# Shaping a minibinder against an HK97 gp10 family phage protein

The binder covered a broad surface of an HK97 gp10 family phage protein from Clostridioides: hydrophobic helical faces bordered by lysines, the exposed edge of a β-strand, and a patch of aromatic side chains.

Target sequence: MSMEWNGFSELQQKLENLEKKVSNEIVDKALDGGSEVLLNGQKETVSVLTGNLLQSLGTFDKKGSGANKKVNVGIAHNQNRAATYGYYQEYGTTKMAGTSWMRRAWNMKIGEASSKIKEVLKESLKR

Starting binder, 64 residues: MSLMERLKARATKDMSADEIFDLGVEIYIEMYLEVEITYPEPKPGDPPVFPPVTLSRKKRRKNQ

Modelled complex:
């Protein structure tokens, strides 16, 4: 019975107002949390290769607004020798096997990154 | 199914008002916000770009 919850009408209004609470700040905070998890994964898998790749990692090209935002995680500079070297380390060449450092970081951290984004969203929307 | 219908299906009578609201927030995120984290399918010669972490709205059902 829907009336067994005290304040059901107030609860419904609070829930209907959630769309107004979703803002650039909340979304940015959630994306920052998730991207940090992925970035840390890449730092773990790449650090066994070279320090130059490690220092080339970051977040970049944050685009969009409101609840439709994205950010890239990885090596930002396509002119950088580190980006080219990182690519060959991922996929390999005819002379060397790839290390799958990006795939391994993905596999290690995708669940945690998704959970972190949702956790930040829940905490931000509960106020 | 509406947010309130989903909430009623998952809530228990032992939950406090705060717990019910928190559950409602979780359901809202599931229904209306999509977290997309994709692995790239690059071609040989493409610059290495790790896939973007995205947060986007799911397409809404028409108002019901």
């Amino acid at each position: 019975m829907s009336m067994e919850w005290n304040g059901f009408s107030e609860l419904q209004q609070k829930l209907e107002n959630l769309e107004k609470k979703v803002s650039n700040e909340i979304v940015d905070k959630a994306l920052d949390g998730g991207s940090e998890v992925l970035l840390n994964g890449q730092k773990e898998t790449v650090s066994v290769l070279t320090g130059n790749l490690l220092q080339s990692l970051g977040t970049f090209d944050k685009k969009g607004s409101g609840a439709n935002k994205k950010v890239n995680v990885g090596i930002a500079h396509n002119q950088n020798r580190a980006a080219t070297y990182g690519y060959y380390q991922e996929y390999g060449t005819t002379k060397m096997a790839g290390t799958s450092w990006m795939r391994r970081a993905w596999n290690m951290k995708i669940g945690e990154a998704s959970s972190k984004i949702k956790e930040v969203l829940k905490e931000s929307l509960k106020r | 199914m509406s947010l309130m219908e989903r909430l009623k299906a998952r809530a228990t009578k032992d939950m406090s008002a705060d717990e019910i609201f928190d559950l409602g927030v979780e359901i809202y995120i599931e229904m209306y916000l999509e977290v997309e984290i994709t692995y790239p399918e690059p071609k040989p010669g493409d610059p290495p770009v790790f896939p973007p972490v995205t947060l986007s709205r799911k397409k809404r059902r028409k108002n019901q």

The binder laid its two helices and first strand against the target's helices, reached the aromatic patch with a loop, and paired its second strand with the target's strand edge. Every gain, loss and neutral result below, like every structure, was estimated by computation rather than measured.

## P42I

Changing the loop residue P42 to isoleucine left predicted binding unchanged. The proline had rested against target Y91, and isoleucine reached Y87 as well, but this wider coverage came with contacts lost elsewhere. The starting design remained the current lead.

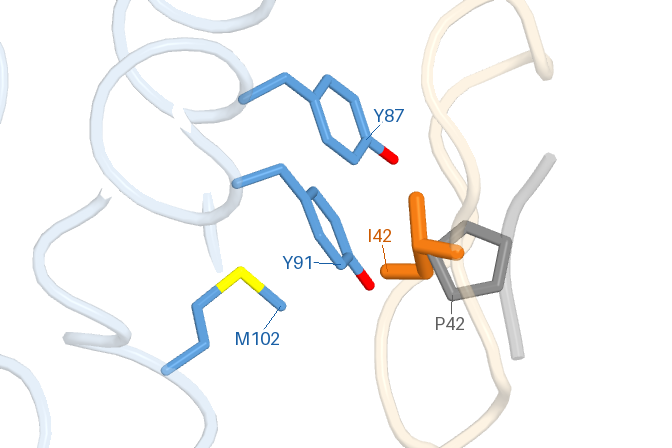
P42I beside target Y87, Y91 and M102, with the old side chain gray, the new one orange and target residues blue. Throughout, dashed lines are the polar contacts of just the one model drawn; the description keeps to bonds found in a majority of the models.

## F21V

With F21V in the second helix, the modelled interface held steady. Phenylalanine had spanned target L11, K14, L15 and K126, whereas valine kept only L11. The ring apparently mattered less than its reach suggested, though the lead kept it.

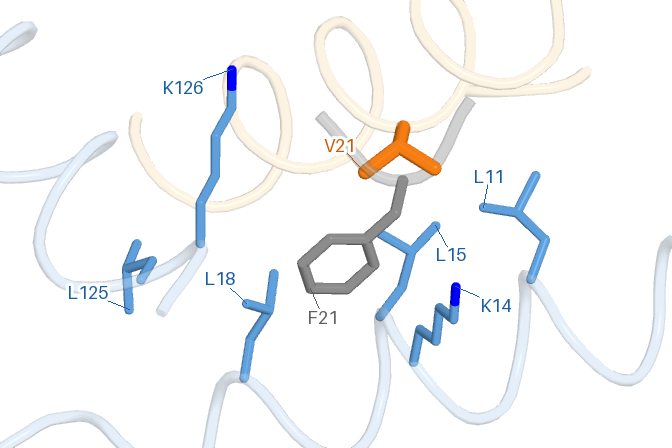
F21V among target L11, K14, L15, L18, L125 and K126.

## L3F

L3F, in the first helix, made no appreciable difference to predicted binding. Both side chains lay against target L15, so the larger ring found no new partner.

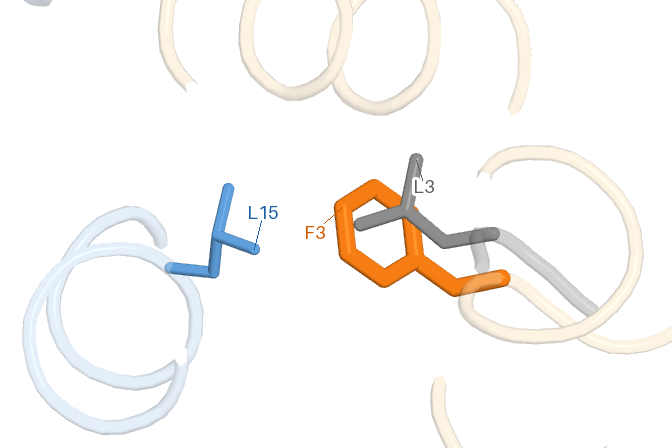
L3F next to target L15.

## T38S

The first-strand change T38S was neutral for the modelled interface. Threonine and serine each only grazed target W106, suggesting that the methyl group did little.

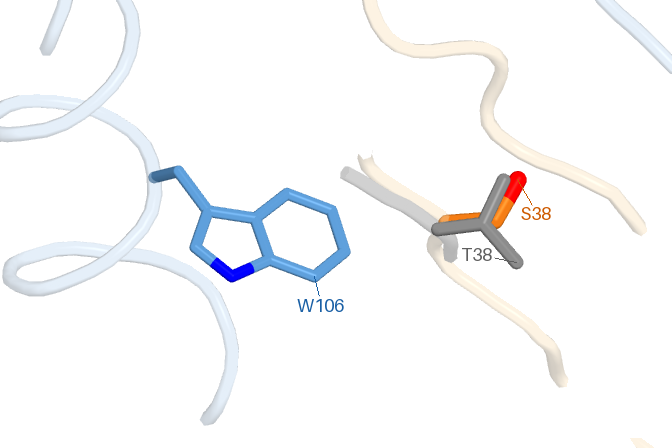
T38S near target W106.

## L33Q

Predicted binding stayed level with L33Q, also in the first strand. Leucine had sat loosely near target V22, A67 and L121, while glutamine hydrogen-bonded to target E19. The new bond may simply have offset the cost of taking a polar amide out of water.

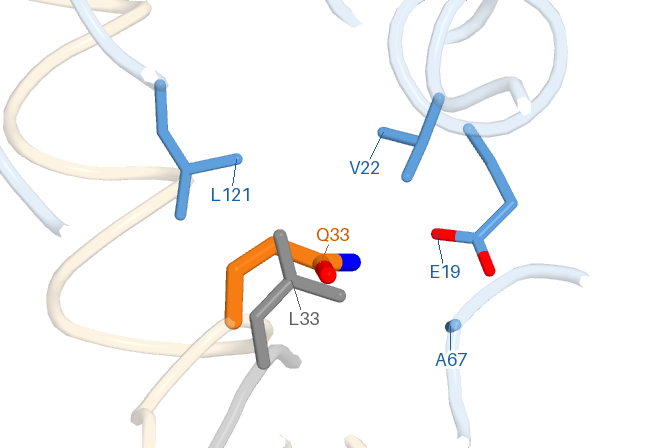
L33Q with target E19, V22, A67 and L121.

## Y28K, D46E and L55P

Combining Y28K in the second helix, D46E in the loop and L55P in the second strand reduced predicted binding, and the binder could no longer be placed reliably. Previously, Y28 had touched target L18, and D46 had lacked a stable partner. L55 had nestled against target V27 and L121 while its backbone bonded to K69. Proline has no amide hydrogen and suits strands poorly, making it a plausible cause, but no change was tested alone.

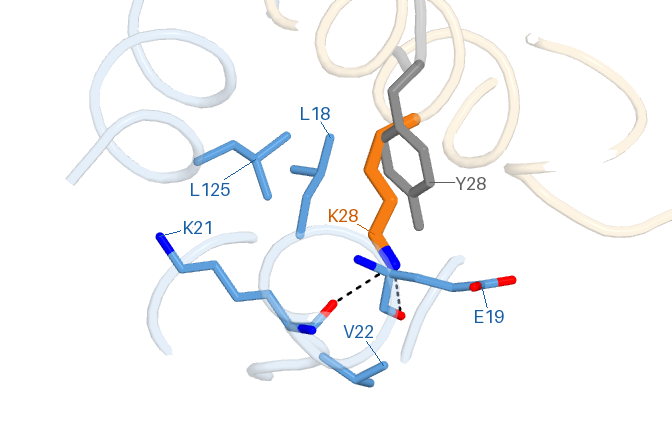
Y28K with target L18, E19, K21, V22 and L125.

## P51L

The modelled interface improved greatly with P51L in the second strand, and this design became the current lead. Proline had brushed target V71 and V73, and leucine made only slight contact with M102, which binder P40 now also met. These contacts hardly explain so large a gain. One possibility is that removing proline freed a backbone amide and let the strand pair more regularly.

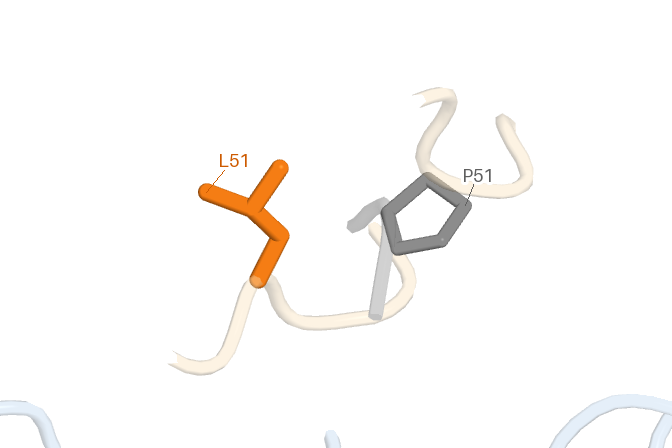
P51L, with the old binder laid onto the new pose and no target residue near enough to draw.

## K8Y, D22Y and E30F

Together, the helical changes K8Y, D22Y and E30F left predicted binding about where the P51L lead had it. Y8 extended the lysine's contact with target F8 to G7 and L11. Y22 lay against target K126 in place of a salt bridge, and F30 found no lasting partner where glutamate had skimmed target K118. Gains and losses may have cancelled, and none of these changes was kept.

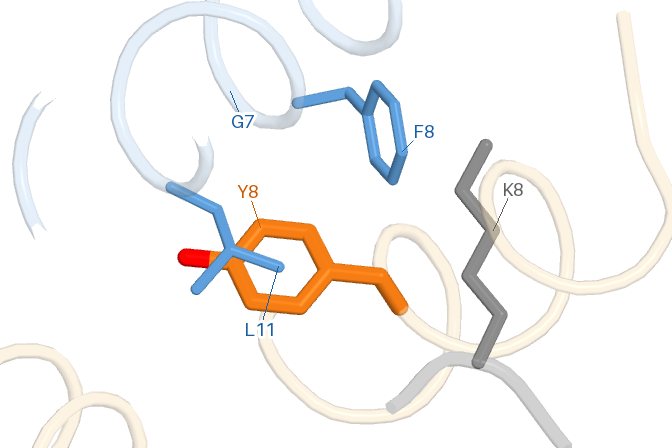
K8Y beside target G7, F8 and L11.

## Y28F

Removing a second-helix hydroxyl through Y28F had no clear effect on the modelled interface. Tyrosine had contacted target L18 and V22, and phenylalanine added E19 and L125. The ring alone seemed sufficient here.

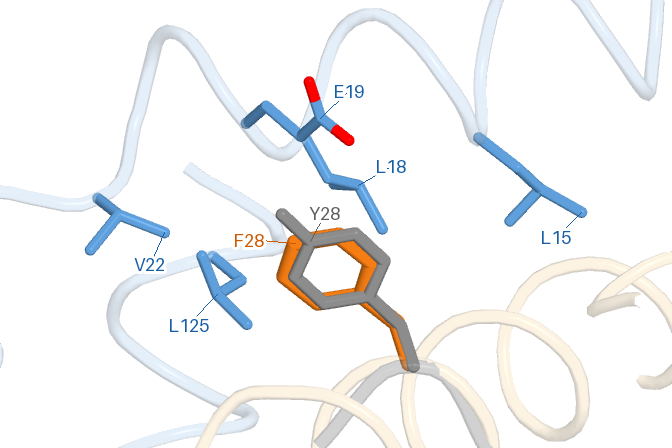
Y28F among target L15, L18, E19, V22 and L125.

## S56Q

S56Q in the second strand left predicted binding unchanged. Either residue leaned on target K70, and the longer side chain gained nothing further.

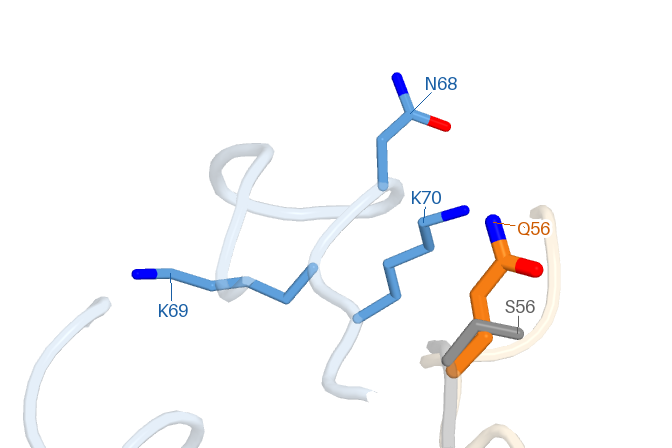
S56Q alongside target N68, K69 and K70.

## E26A

With E26A in the second helix, the modelled interface deteriorated. In the current lead, the glutamate formed a salt bridge with target K118, whereas alanine made no consistent contact. Losing a negative charge opposite this lysine-rich helix was the likely cause.

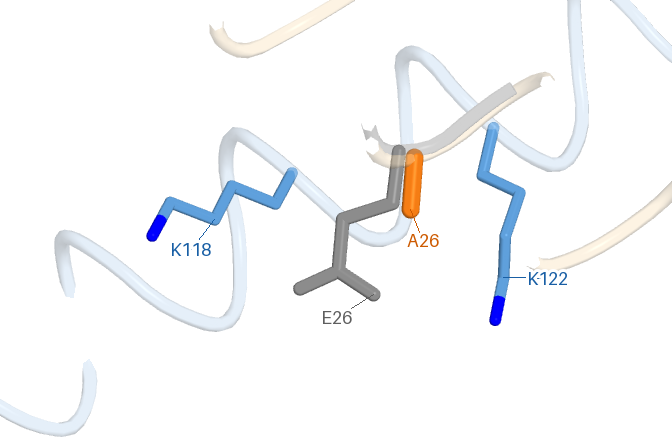
E26A opposite target K118 and K122.

## L33G

Predicted binding was sharply reduced by L33G. In this lead, the first-strand leucine sat against target V22 and L121; glycine made only glancing contact with K118 and L121, and binder D22 lost its salt bridge to target K126. Since glutamine had been tolerated in the starting design, the position probably needed side-chain bulk or a less flexible backbone more than leucine specifically.

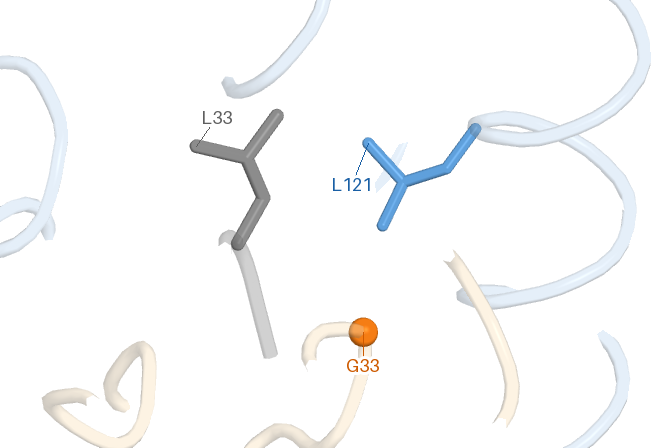
L33G near target L121, with the old binder laid onto the new pose.

## P47K

The loop change P47K improved predicted binding and joined P51L in the current lead. Proline had only skimmed target Y87, but lysine settled against it, taking over from binder P48. Binder Y28 also gained a hydrogen bond to target E19. Lysine's long aliphatic stem and terminal charge both suit an aromatic face, which may explain the benefit.

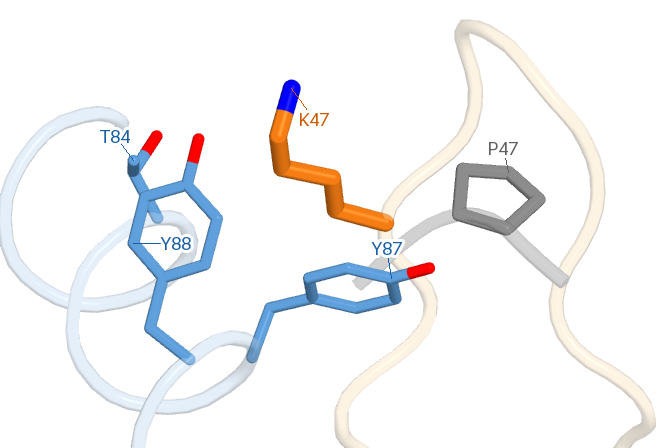
P47K with target T84, Y87 and Y88, the old binder laid onto the new pose.

## Y28R, F50M and L55Y

A design carrying Y28R, F50M and L55Y made the modelled interface deteriorate severely, leaving no dependable binding arrangement. In the lead, Y28 had engaged target L18 and E19, while second-strand F50 covered target F60, N72, G74 and H77. L55 had fitted against target V27 and L121, where tyrosine may have been too bulky. Both designs that changed positions 28 and 55 together fared badly, but neither isolated the cause.

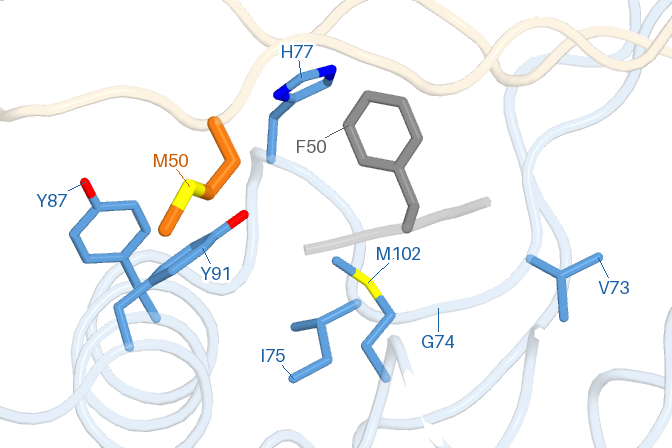
F50M with target V73, G74, I75, H77, Y87, Y91 and M102, the variant laid onto the earlier design's pose.

## T38S with P47K and P51L in place

Repeated on the current lead, T38S again left predicted binding unchanged. Contact with target W106 remained marginal for both residues, and threonine stayed.

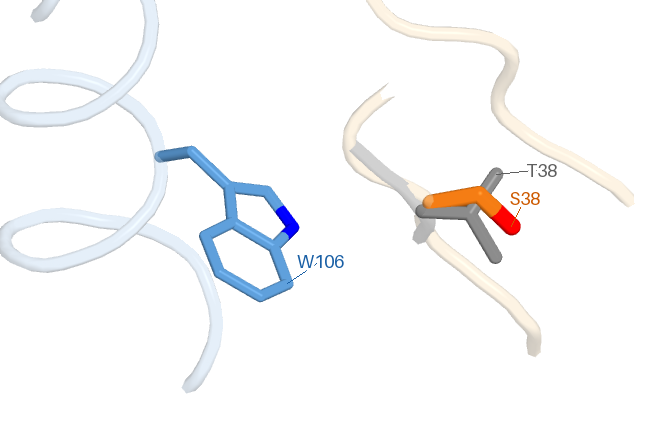
T38S beside target W106.

## V25I, P48R and F50Y

With V25I, P48R and F50Y together, the modelled interface improved, and the design became the current lead. In the second helix, I25 kept valine's contacts with target L18, K122 and L125 and added K126. In the loop, P48 had scarcely reached target M102, whereas arginine lay against F60 and H77 and formed a salt bridge with D61. Second-strand Y50 retained target F60 and N72 but gave up G74 and H77. Nearby, binder V49 gained contacts with target E90 and M102. The salt bridge is an attractive explanation, although the credit belongs to the combination.

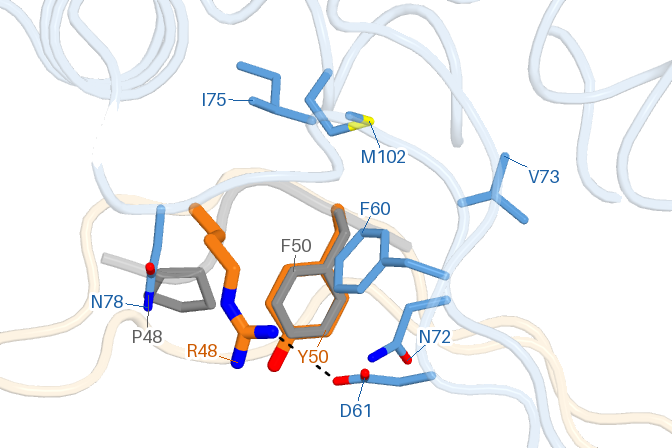
F50Y and P48R with target F60, D61, N72, V73, I75, N78 and M102.

## What the target wants from a binder

The best design overall carried V25I, P47K, P48R, F50Y and P51L. Its interface was modelled with confidence, and predicted binding was greatly improved over the start.

Final sequence: MSLMERLKARATKDMSADEIFDLGIEIYIEMYLEVEITYPEPKPGDKRVYLPVTLSRKKRRKNQ

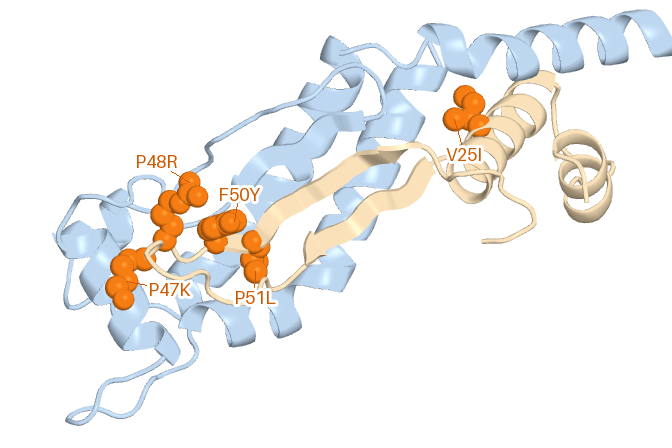
The whole final complex, with the target pale blue, the binder pale orange and side chains that differ from the start as orange spheres.

The predictions favor a binder that extends the target's sheet, with backbone bonds from binder positions 49, 51, 53, 55 and 57 to target I75, V73, V71, K69 and A67. They prefer leucine over proline at 51. Leucine at 55 and aromatic rings at 28 and 50 are prudent to retain, although the evidence against replacing them came from combined changes.

In the loop, the models favor lysine at 47 against target Y87 and, as part of a combination, arginine at 48 near target D61. Along the target's helices, they place hydrophobic binder residues at 25, 29, 35 and 37, with binder Y39 bonded to target E90; of these, only 25 was varied. They also favor an acid at 26, facing target K118 or K122.

The changes to avoid, on these predictions, are removing that acid, placing glycine at 33, and pairing a basic residue at 28 with proline or tyrosine at 55. Extra aromatic bulk on the binder's helices brought no predicted advantage.